# Mutating a minibinder against a DUF2225 domain-containing protein

Target, from Thermotogaceae: MPTFWKKSLVCLVCGTTFEAVRVFTDAIRIKDRDSDLKPTYEGVNYLLFQPITCPNCFYTTFEEDFGKPVKPEVLEKLKKLTAKLKNAVKIDLSENRTLKDGISIYTIMTAVYMLMEKPLKTAEAYLKLAWLYREFGSEEEEKKALKSALNFFLESYTKEALSDEQQAMVLFYLGEINRRLGNKKDAIKWFSQLIKTYGGSNSLYVKLARTQWQEVASEK

Starting minibinder, 85 residues: MKDFLRELLDMLAALLEAFRARGGDSSDDDDSLEALLTILAKFLQRLRSYPDDPTSAERRRRRRRDDDDDDDRRRRRRRRRRRRR

The predicted pose of the binder on its target:
Amino acid sequence: MPTFWKKSLVCLVCGTTFEAVRVFTDAIRIKDRDSDLKPTYEGVNYLLFQPITCPNCFYTTFEEDFGKPVKPEVLEKLKKLTAKLKNAVKIDLSENRTLKDGISIYTIMTAVYMLMEKPLKTAEAYLKLAWLYREFGSEEEEKKALKSALNFFLESYTKEALSDEQQAMVLFYLGEINRRLGNKKDAIKWFSQLIKTYGGSNSLYVKLARTQWQEVASEK
Amino acid sequence: MKDFLRELLDMLAALLEAFRARGGDSSDDDDSLEALLTILAKFLQRLRSYPDDPTSAERRRRRRRDDDDDDDRRRRRRRRRRRRR
């Protein structure tokens, strides 16, 4: 069973045609999830392969965003970013990429989504960056990435038009990140708001929030 | 070395927050963007040189999860949902 395949893509920043390494769906196998839903994979670490990175200029997004046009003023800022990266960065984008390569990839992606002014995407990139620091064993760096994710989830909640599914997810992460950072009162507040707003739904995030709320409340 | 890499990460986080808070449309914002991108490039360059040793954390997490998954699967038998006739 093959694990990897190549997808032909065109970078909207530099115009390069390249092949991105992708993972076959059958090879994506989750053994476990942490309480914040961080997966542990059997075999290939799919976290490392979710972003797309241009091998020429290092423009990086999640796959669903890579081909989407951006406003001219955003493109201008992205070209400044990629000009800085071309001489500073060496990343293994092959199937043999490491956790350190993944940390570089996600760090670039946080800057890209920041320049695009997309708080939810920025928050998701920081969350997964924190997950990679957790795998790397870098607890202090993980906490810093979680604090950044929290700030951008909050910005998303206050400033973006979110679907019900997106809002449930954001409320869950506002609670769970606060719990992980030791902010027990804020964690309870956000989980309670998720349950109050979406408690009548079958949302996975509501189910998870009830569990986490009970655990935090019983910790005194 | 660890302190220097951490300091770059702190500077990067602070510059990102300051850049975002200011809205990005003034001439001071061009200088802020340049500083941000310079620190980002320095961080990535120094991260490349940092020792690459993720295996101990990965081994501990893999070992723990294998035990939990195996045990959970076996106990999760559908005996109660099994059509006990």

The site was largely helical, with hydrophobic residues such as target L81, I108, M114 and F152 lying among lysines and glutamates. The binder met it with its first two helices and the loop after them. All structures and binding changes below were computed, and none was confirmed by measurement.

Each variant was compared with the template, the best design up to that point. Mutations always refer to binder residues.

## 1. R6->A/L40->F

Binder R6, in helix 1, formed a salt bridge with target E141 near the like-charged K144. L40, in helix 2, grazed target L81, T107 and A111. With both mutations, predicted binding deteriorated.

The pose shifted, A6 made a backbone hydrogen bond with target K144, and F40 packed against target T107, A111 and M114. The ring may have been too bulky, or its contacts too little to repay the lost salt bridge.

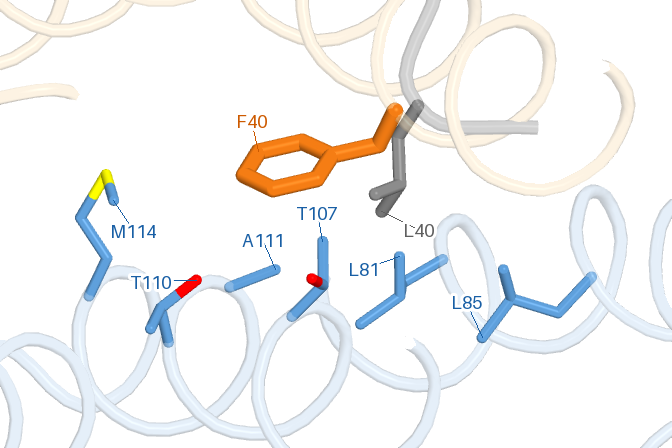
L40->F beside target L81, T107, A111 and M114, with the old side chain gray, the new one orange and target residues blue. Here and below, any dashes link polar atoms that lie close in one sampled model; only those that persist from model to model count as bonds in the text.

## 2. F43->I/D52->E

Binder F43, in helix 2, rested on target T107, while loop residue D52 brushed target T98, K100 and F136. The mutations rendered the binder less potent in the prediction.

In a shifted pose, I43 hardly reached target T107 and E52 only grazed target K100. The smaller, branched isoleucine probably covered less surface than the ring.

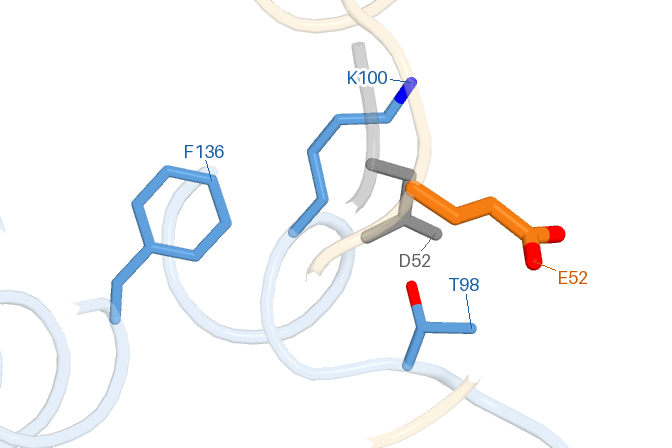
D52->E with target T98, K100 and F136.

## 3. R61->Q/R65->Y

Both arginines lay in binder helix 3, without steady target contact. After mutation, the modelled complex remained about as stable as before.

Neither replacement engaged the target, which probably explains the indifference, although the pose moved and binder F19 gained contact with target M114.

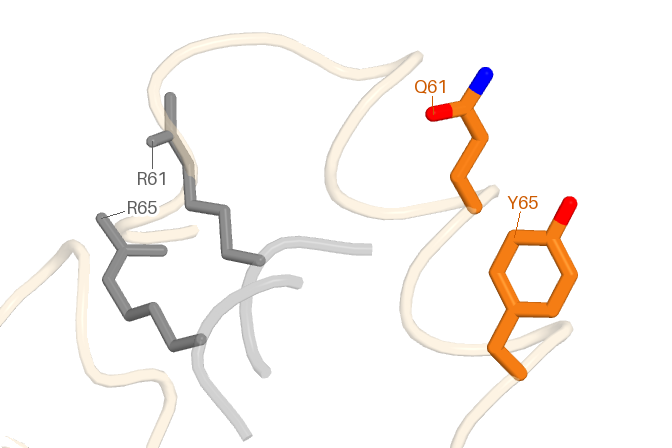
R61->Q/R65->Y, with the old binder laid onto the new pose and no target residue near enough to draw.

## 4. R65->M/D69->N

Binder R65 and loop residue D69 had no lasting contact with the target. The predicted outcome was an essentially unchanged complex.

The new residues also stayed clear. The pose shifted and binder F19 left target L115, at no evident cost.

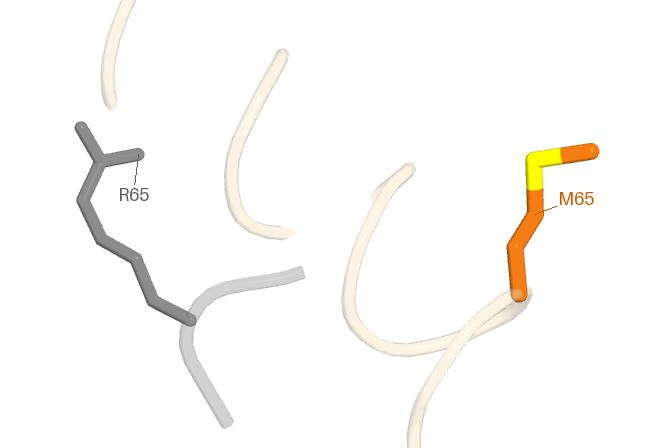
R65->M, with the old binder laid onto the new pose and no target residue within drawing range.

## 5. R20->I/A41->M

Binder R20, in helix 1, lay against target F152 and paired with E155. A41, in helix 2, skimmed target K84 and A88. Computed binding deteriorated relative to the template.

M41 packed against target A88 in an altered pose, but I20 found no steady partner, and binder F19 lost target L115. Isoleucine was probably too short to replace arginine's contacts.

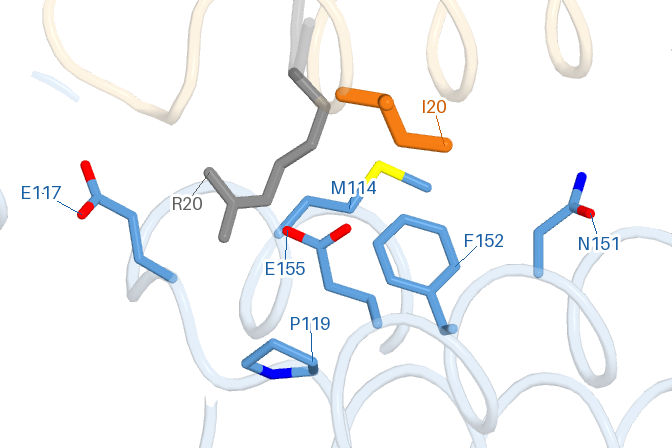
R20->I with target M114, F152 and E155.

## 6. L33->E/A57->L

Binder L33, in helix 2, packed against target K77, whereas A57, in helix 3, had no steady partner. These mutations rendered the binder far less potent in the prediction.

No reliable pose emerged, so the contacts offered no explanation. Lysine has a hydrocarbon stem as well as a charge, and leucine may have suited that stem better than glutamate did.

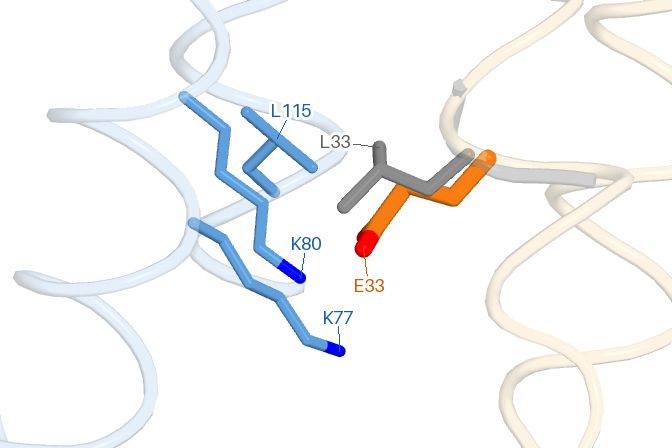
L33->E with target K77, K80 and L115.

## 7. E34->W/D52->W

Binder E34, in helix 2, formed a salt bridge with target K84, and D52 lay lightly against target T98, K100 and F136. Owing to these mutations, the modelled complex weakened greatly.

The binder could not be placed with confidence. Two bulky rings had replaced acids near target lysines, and either might have been responsible.

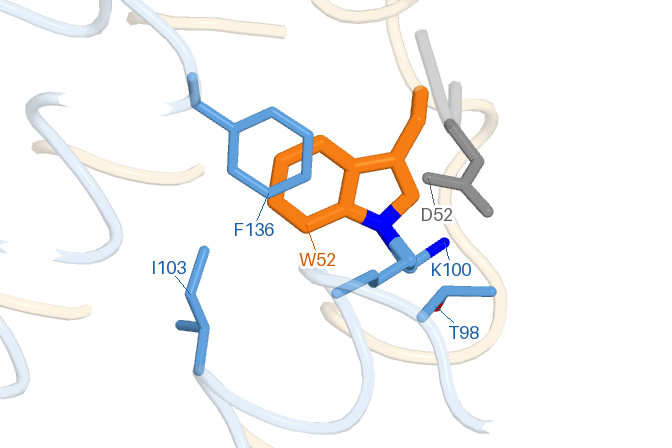
D52->W with target T98, K100, I103 and F136.

## 8. R20->Y/L47->F

Binder R20 contacted target F152 and E155, and L47, in helix 2, rested on target K100 and I103. The predicted outcome was a more stable complex, and this variant became the template.

In the shifted pose, Y20 packed against target M114, E117, F152 and E155. F47 kept leucine's partners, adding target F136 and a backbone hydrogen bond with K100. Both rings plausibly covered more surface, but their contributions were not separated.

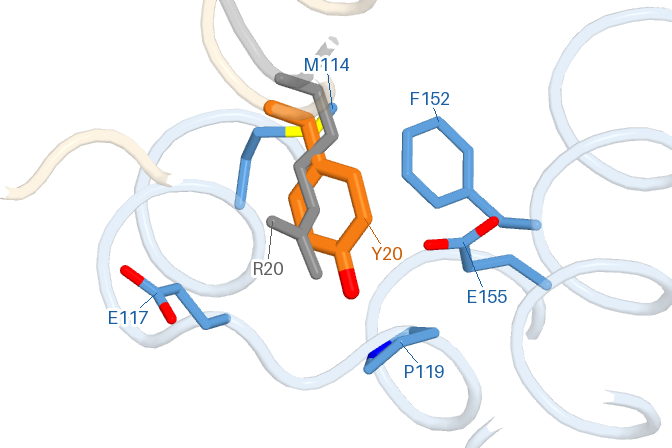
R20->Y with target M114, E117, F152 and E155.

## 9. L16->V/L44->Y

Binder L16, in helix 1, touched target M114, while L44, in helix 2, nestled among target V89, S104, T107 and I108. Predicted binding deteriorated sharply.

No dependable pose was found. Tyrosine may have overfilled a leucine-sized space, while valine shortens the reach and is less favorable in a helix.

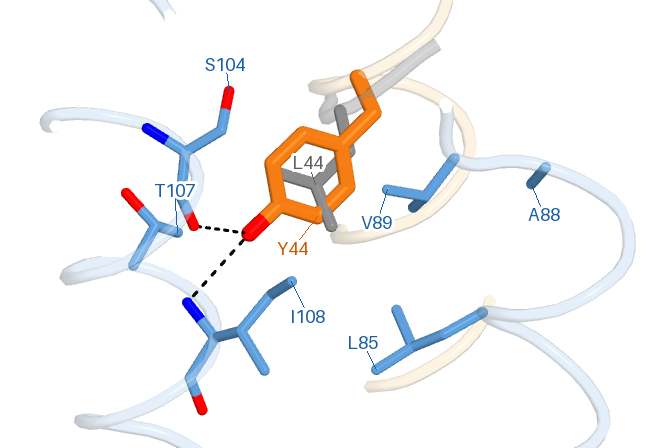
L44->Y with target V89, S104, T107 and I108.

## 10. L33->K/E34->V

Binder L33 leaned on target K77, and E34 paired with target K84. The mutations rendered the binder much less potent in the prediction.

The placement was too uncertain to read contacts. Adding a positive charge and removing a negative one beside target lysines may have caused repulsion. Position 33 had now fared poorly with either charge, though never mutated alone.

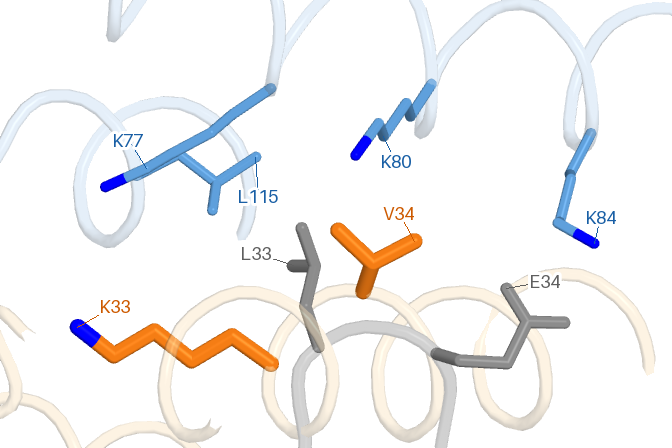
L33->K/E34->V with target K77, K80 and K84.

## 11. D30->M/T38->Q

In binder helix 2, D30 formed a salt bridge with target K80, and T38 hydrogen-bonded to target K84. Owing to the two mutations, the computed complex weakened.

M30 merely packed against target K80, Q38 scarcely reached target K84, and binder L44 lost target T107. Giving up both polar links to the lysines probably contributed.

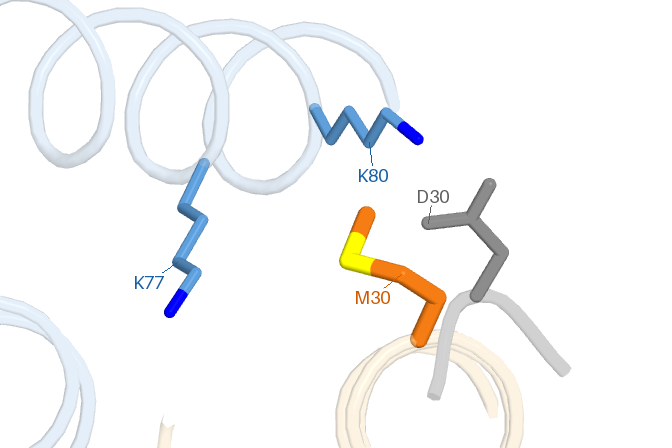
D30->M with target K77 and K80.

## 12. D10->N/A13->N

In binder helix 1, D10 paired with target K144, and A13 grazed target S148. The mutations left predicted stability about the same.

N10 hydrogen-bonded to target K144, which N13 just reached. As the pose shifted, binder R6 lost its packing against target E141 and approached the like-charged K144. A neutral hydrogen bond apparently sufficed at position 10.

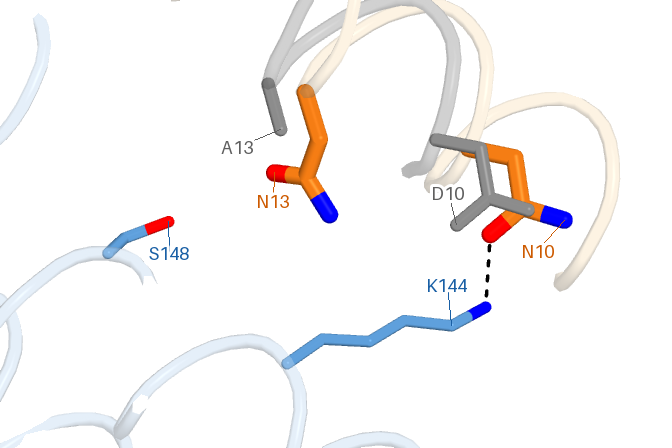
D10->N/A13->N with target K144 and S148.

## 13. Y20->F/T38->I

Binder Y20 lay against target M114, E117, F152 and E155, and T38 hydrogen-bonded to target K84. Modelled binding deteriorated relative to the template.

F20 packed similarly, exchanging target E117 for P119, while I38 only brushed target K84. Each mutation removed a hydroxyl near charged target residues, and either loss could have mattered.

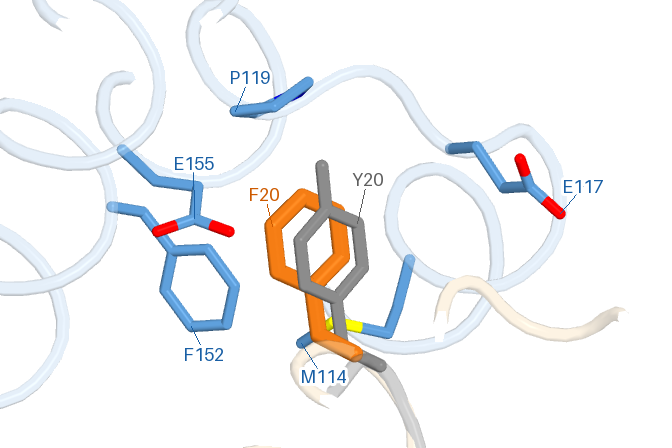
Y20->F with target M114, E117, P119, F152 and E155.

## 14. A13->H/D25->Y

Binder A13 and loop residue D25 made only glancing contact with target S148 and K77, respectively. The mutations rendered the binder neither more nor less potent in the prediction.

H13 packed against target Y126. Y25 lay against target K77 and E117, with a backbone hydrogen bond to K77. The contacts did not explain why these additions brought no benefit.

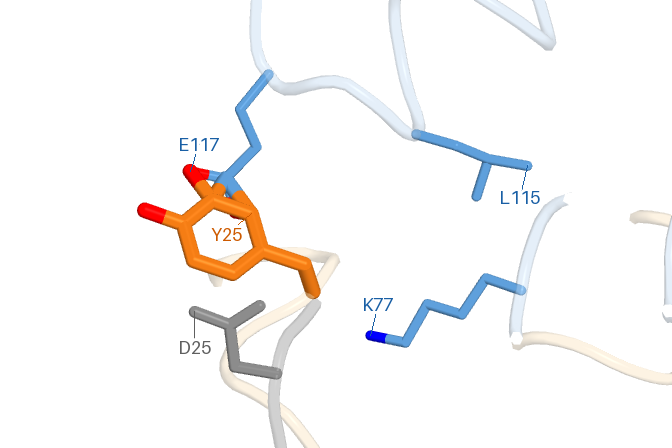
D25->Y with target K77, L115 and E117.

## 15. E17->W/R48->E

Binder E17, in helix 1, hydrogen-bonded to target N151. R48, in helix 2, packed against target K90 and made a backbone hydrogen bond with K100. Owing to these mutations, the modelled complex strengthened greatly, and the variant became the template.

W17 packed against target N151 and F152, while E48 kept arginine's contacts. Binder L16 gained target T110, binder L33 gained target K80, and binder Y20 hydrogen-bonded to target E155. The broad indole probably buried more surface, and the charge reversal may have relieved repulsion from the lysines. Neither was tested alone.

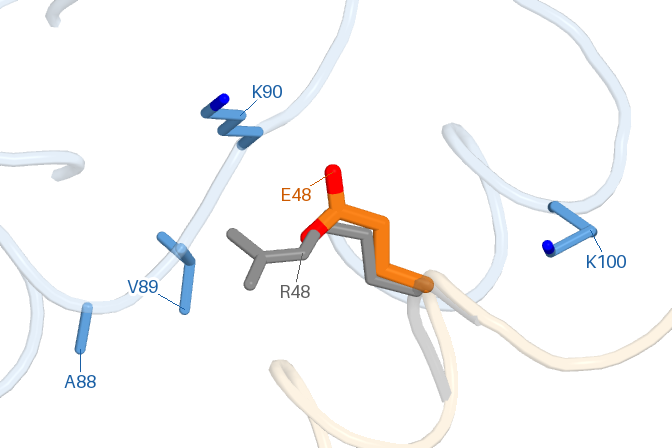
R48->E with target A88, V89, K90 and K100.

## 16. L12->F/L37->I

Binder L12, in helix 1, grazed target T107, and L37, in helix 2, packed against target K80, L81 and K84. The predicted outcome was little change in stability.

F12 rested on target T107 and A111, and I37 kept leucine's partners. Binder W17 gained target E155 and binder A41 gained target K84. However, binder E34 and T38 lost their bonds to that lysine, and binder L40 left target L81. Gains and losses may have cancelled.

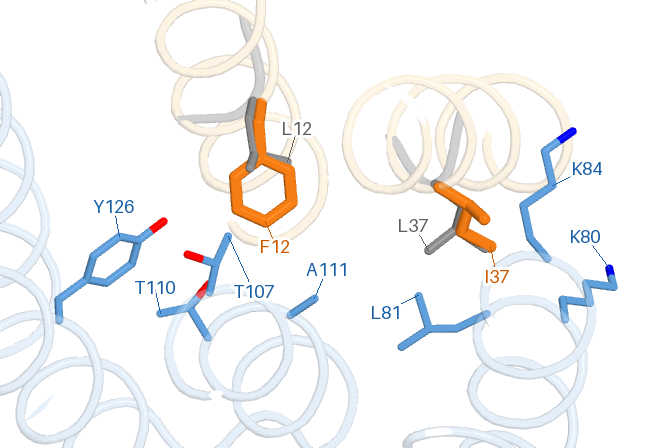
L12->F/L37->I with target K80, L81, K84, T107 and A111.

## 17. L37->I/R73->E

Binder L37 lay against target K80, L81 and K84, while loop residue R73 had no steady partner. Predicted binding held roughly steady.

E73 stayed clear of the target and I37 packed as leucine had. The changes at binder E34, T38, L40 and A41 recurred, suggesting that isoleucine caused them and that the two polar bonds to target K84 were dispensable here.

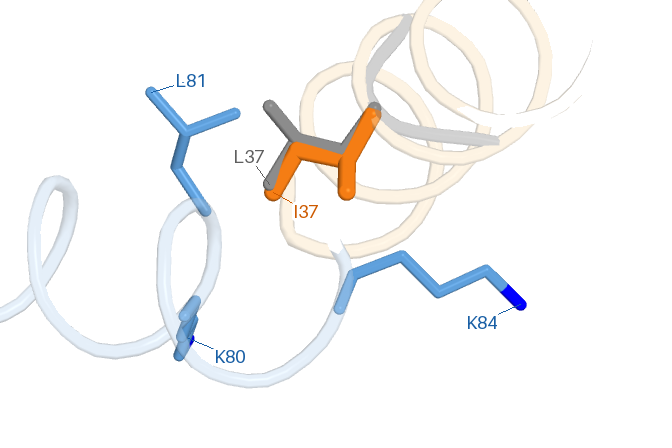
L37->I with target K80, L81 and K84.

## 18. L37->I/T38->D

Binder L37 packed against target K80, L81 and K84, and T38 hydrogen-bonded to the last of these. The mutations left the binder about equally potent in the prediction.

I37 kept its partners, and D38 formed a salt bridge with target K84 as binder E34 lost its own, probably an even trade. Binder L33 and A41 gained contacts with target L115 and K84, while binder L40 and L44 lost target L81 and T107.

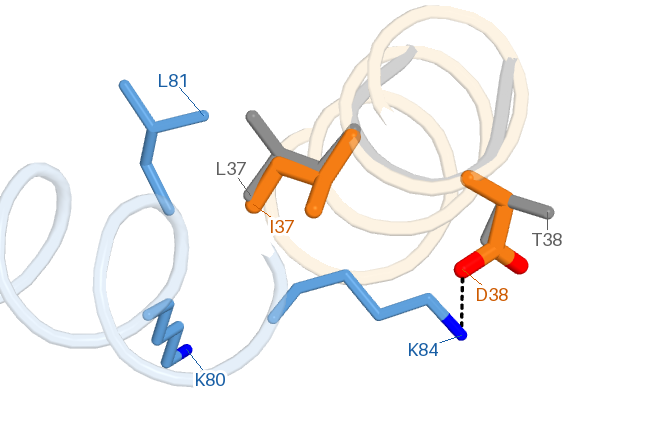
L37->I/T38->D with target K80, L81 and K84.

## The resulting design and its target

Variant 15 was the best overall. It carried E17->W/R20->Y/L47->F/R48->E, had a confidently modelled interface, and was predicted to bind far better than the starting design.

Final sequence: MKDFLRELLDMLAALLWAFYARGGDSSDDDDSLEALLTILAKFLQRFESYPDDPTSAERRRRRRRDDDDDDDRRRRRRRRRRRRR

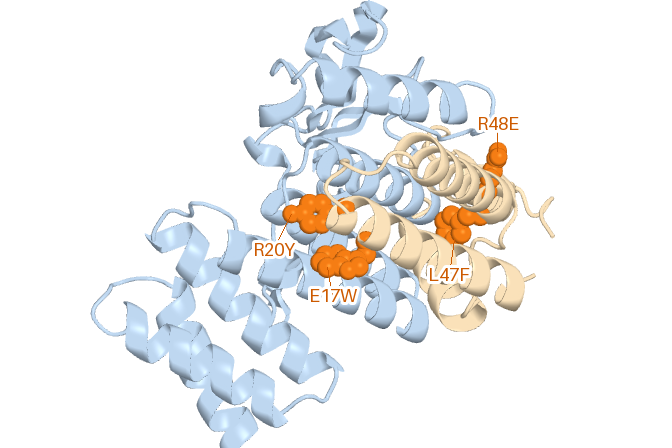
The whole final complex, with the target pale blue, the binder pale orange and side chains that differ from the start as orange spheres.

Because mutations came in pairs, preferences at single positions remain inferences. The predictions favored a hydrophobic face built from binder L16 against target M114 and Y126, L33 against target K77, leucine or isoleucine at 37 against target L81, F43 against target T107, and L44 beside target V89 and I108. They favored aromatic extensions of that face: binder W17 and Y20 around target F152, with the tyrosine bonded to E155, and binder F47 against target K100 and I103.

Around this packing, the predictions favored complementary charged or polar groups. Binder D30 and E48 faced target K80 and K90, binder E34 and threonine or aspartate at 38 faced target K84, and binder R6 faced target E141. Aspartate or asparagine at binder position 10 suited target K144.

The binder changes to avoid were those in the variants predicted to fare worst: a charge at 33, a hydrophobic residue at 34, valine at 16, tyrosine at 44 and tryptophan at 52. Mutations at 61, 65, 69 and 73, away from the interface, made little predicted difference.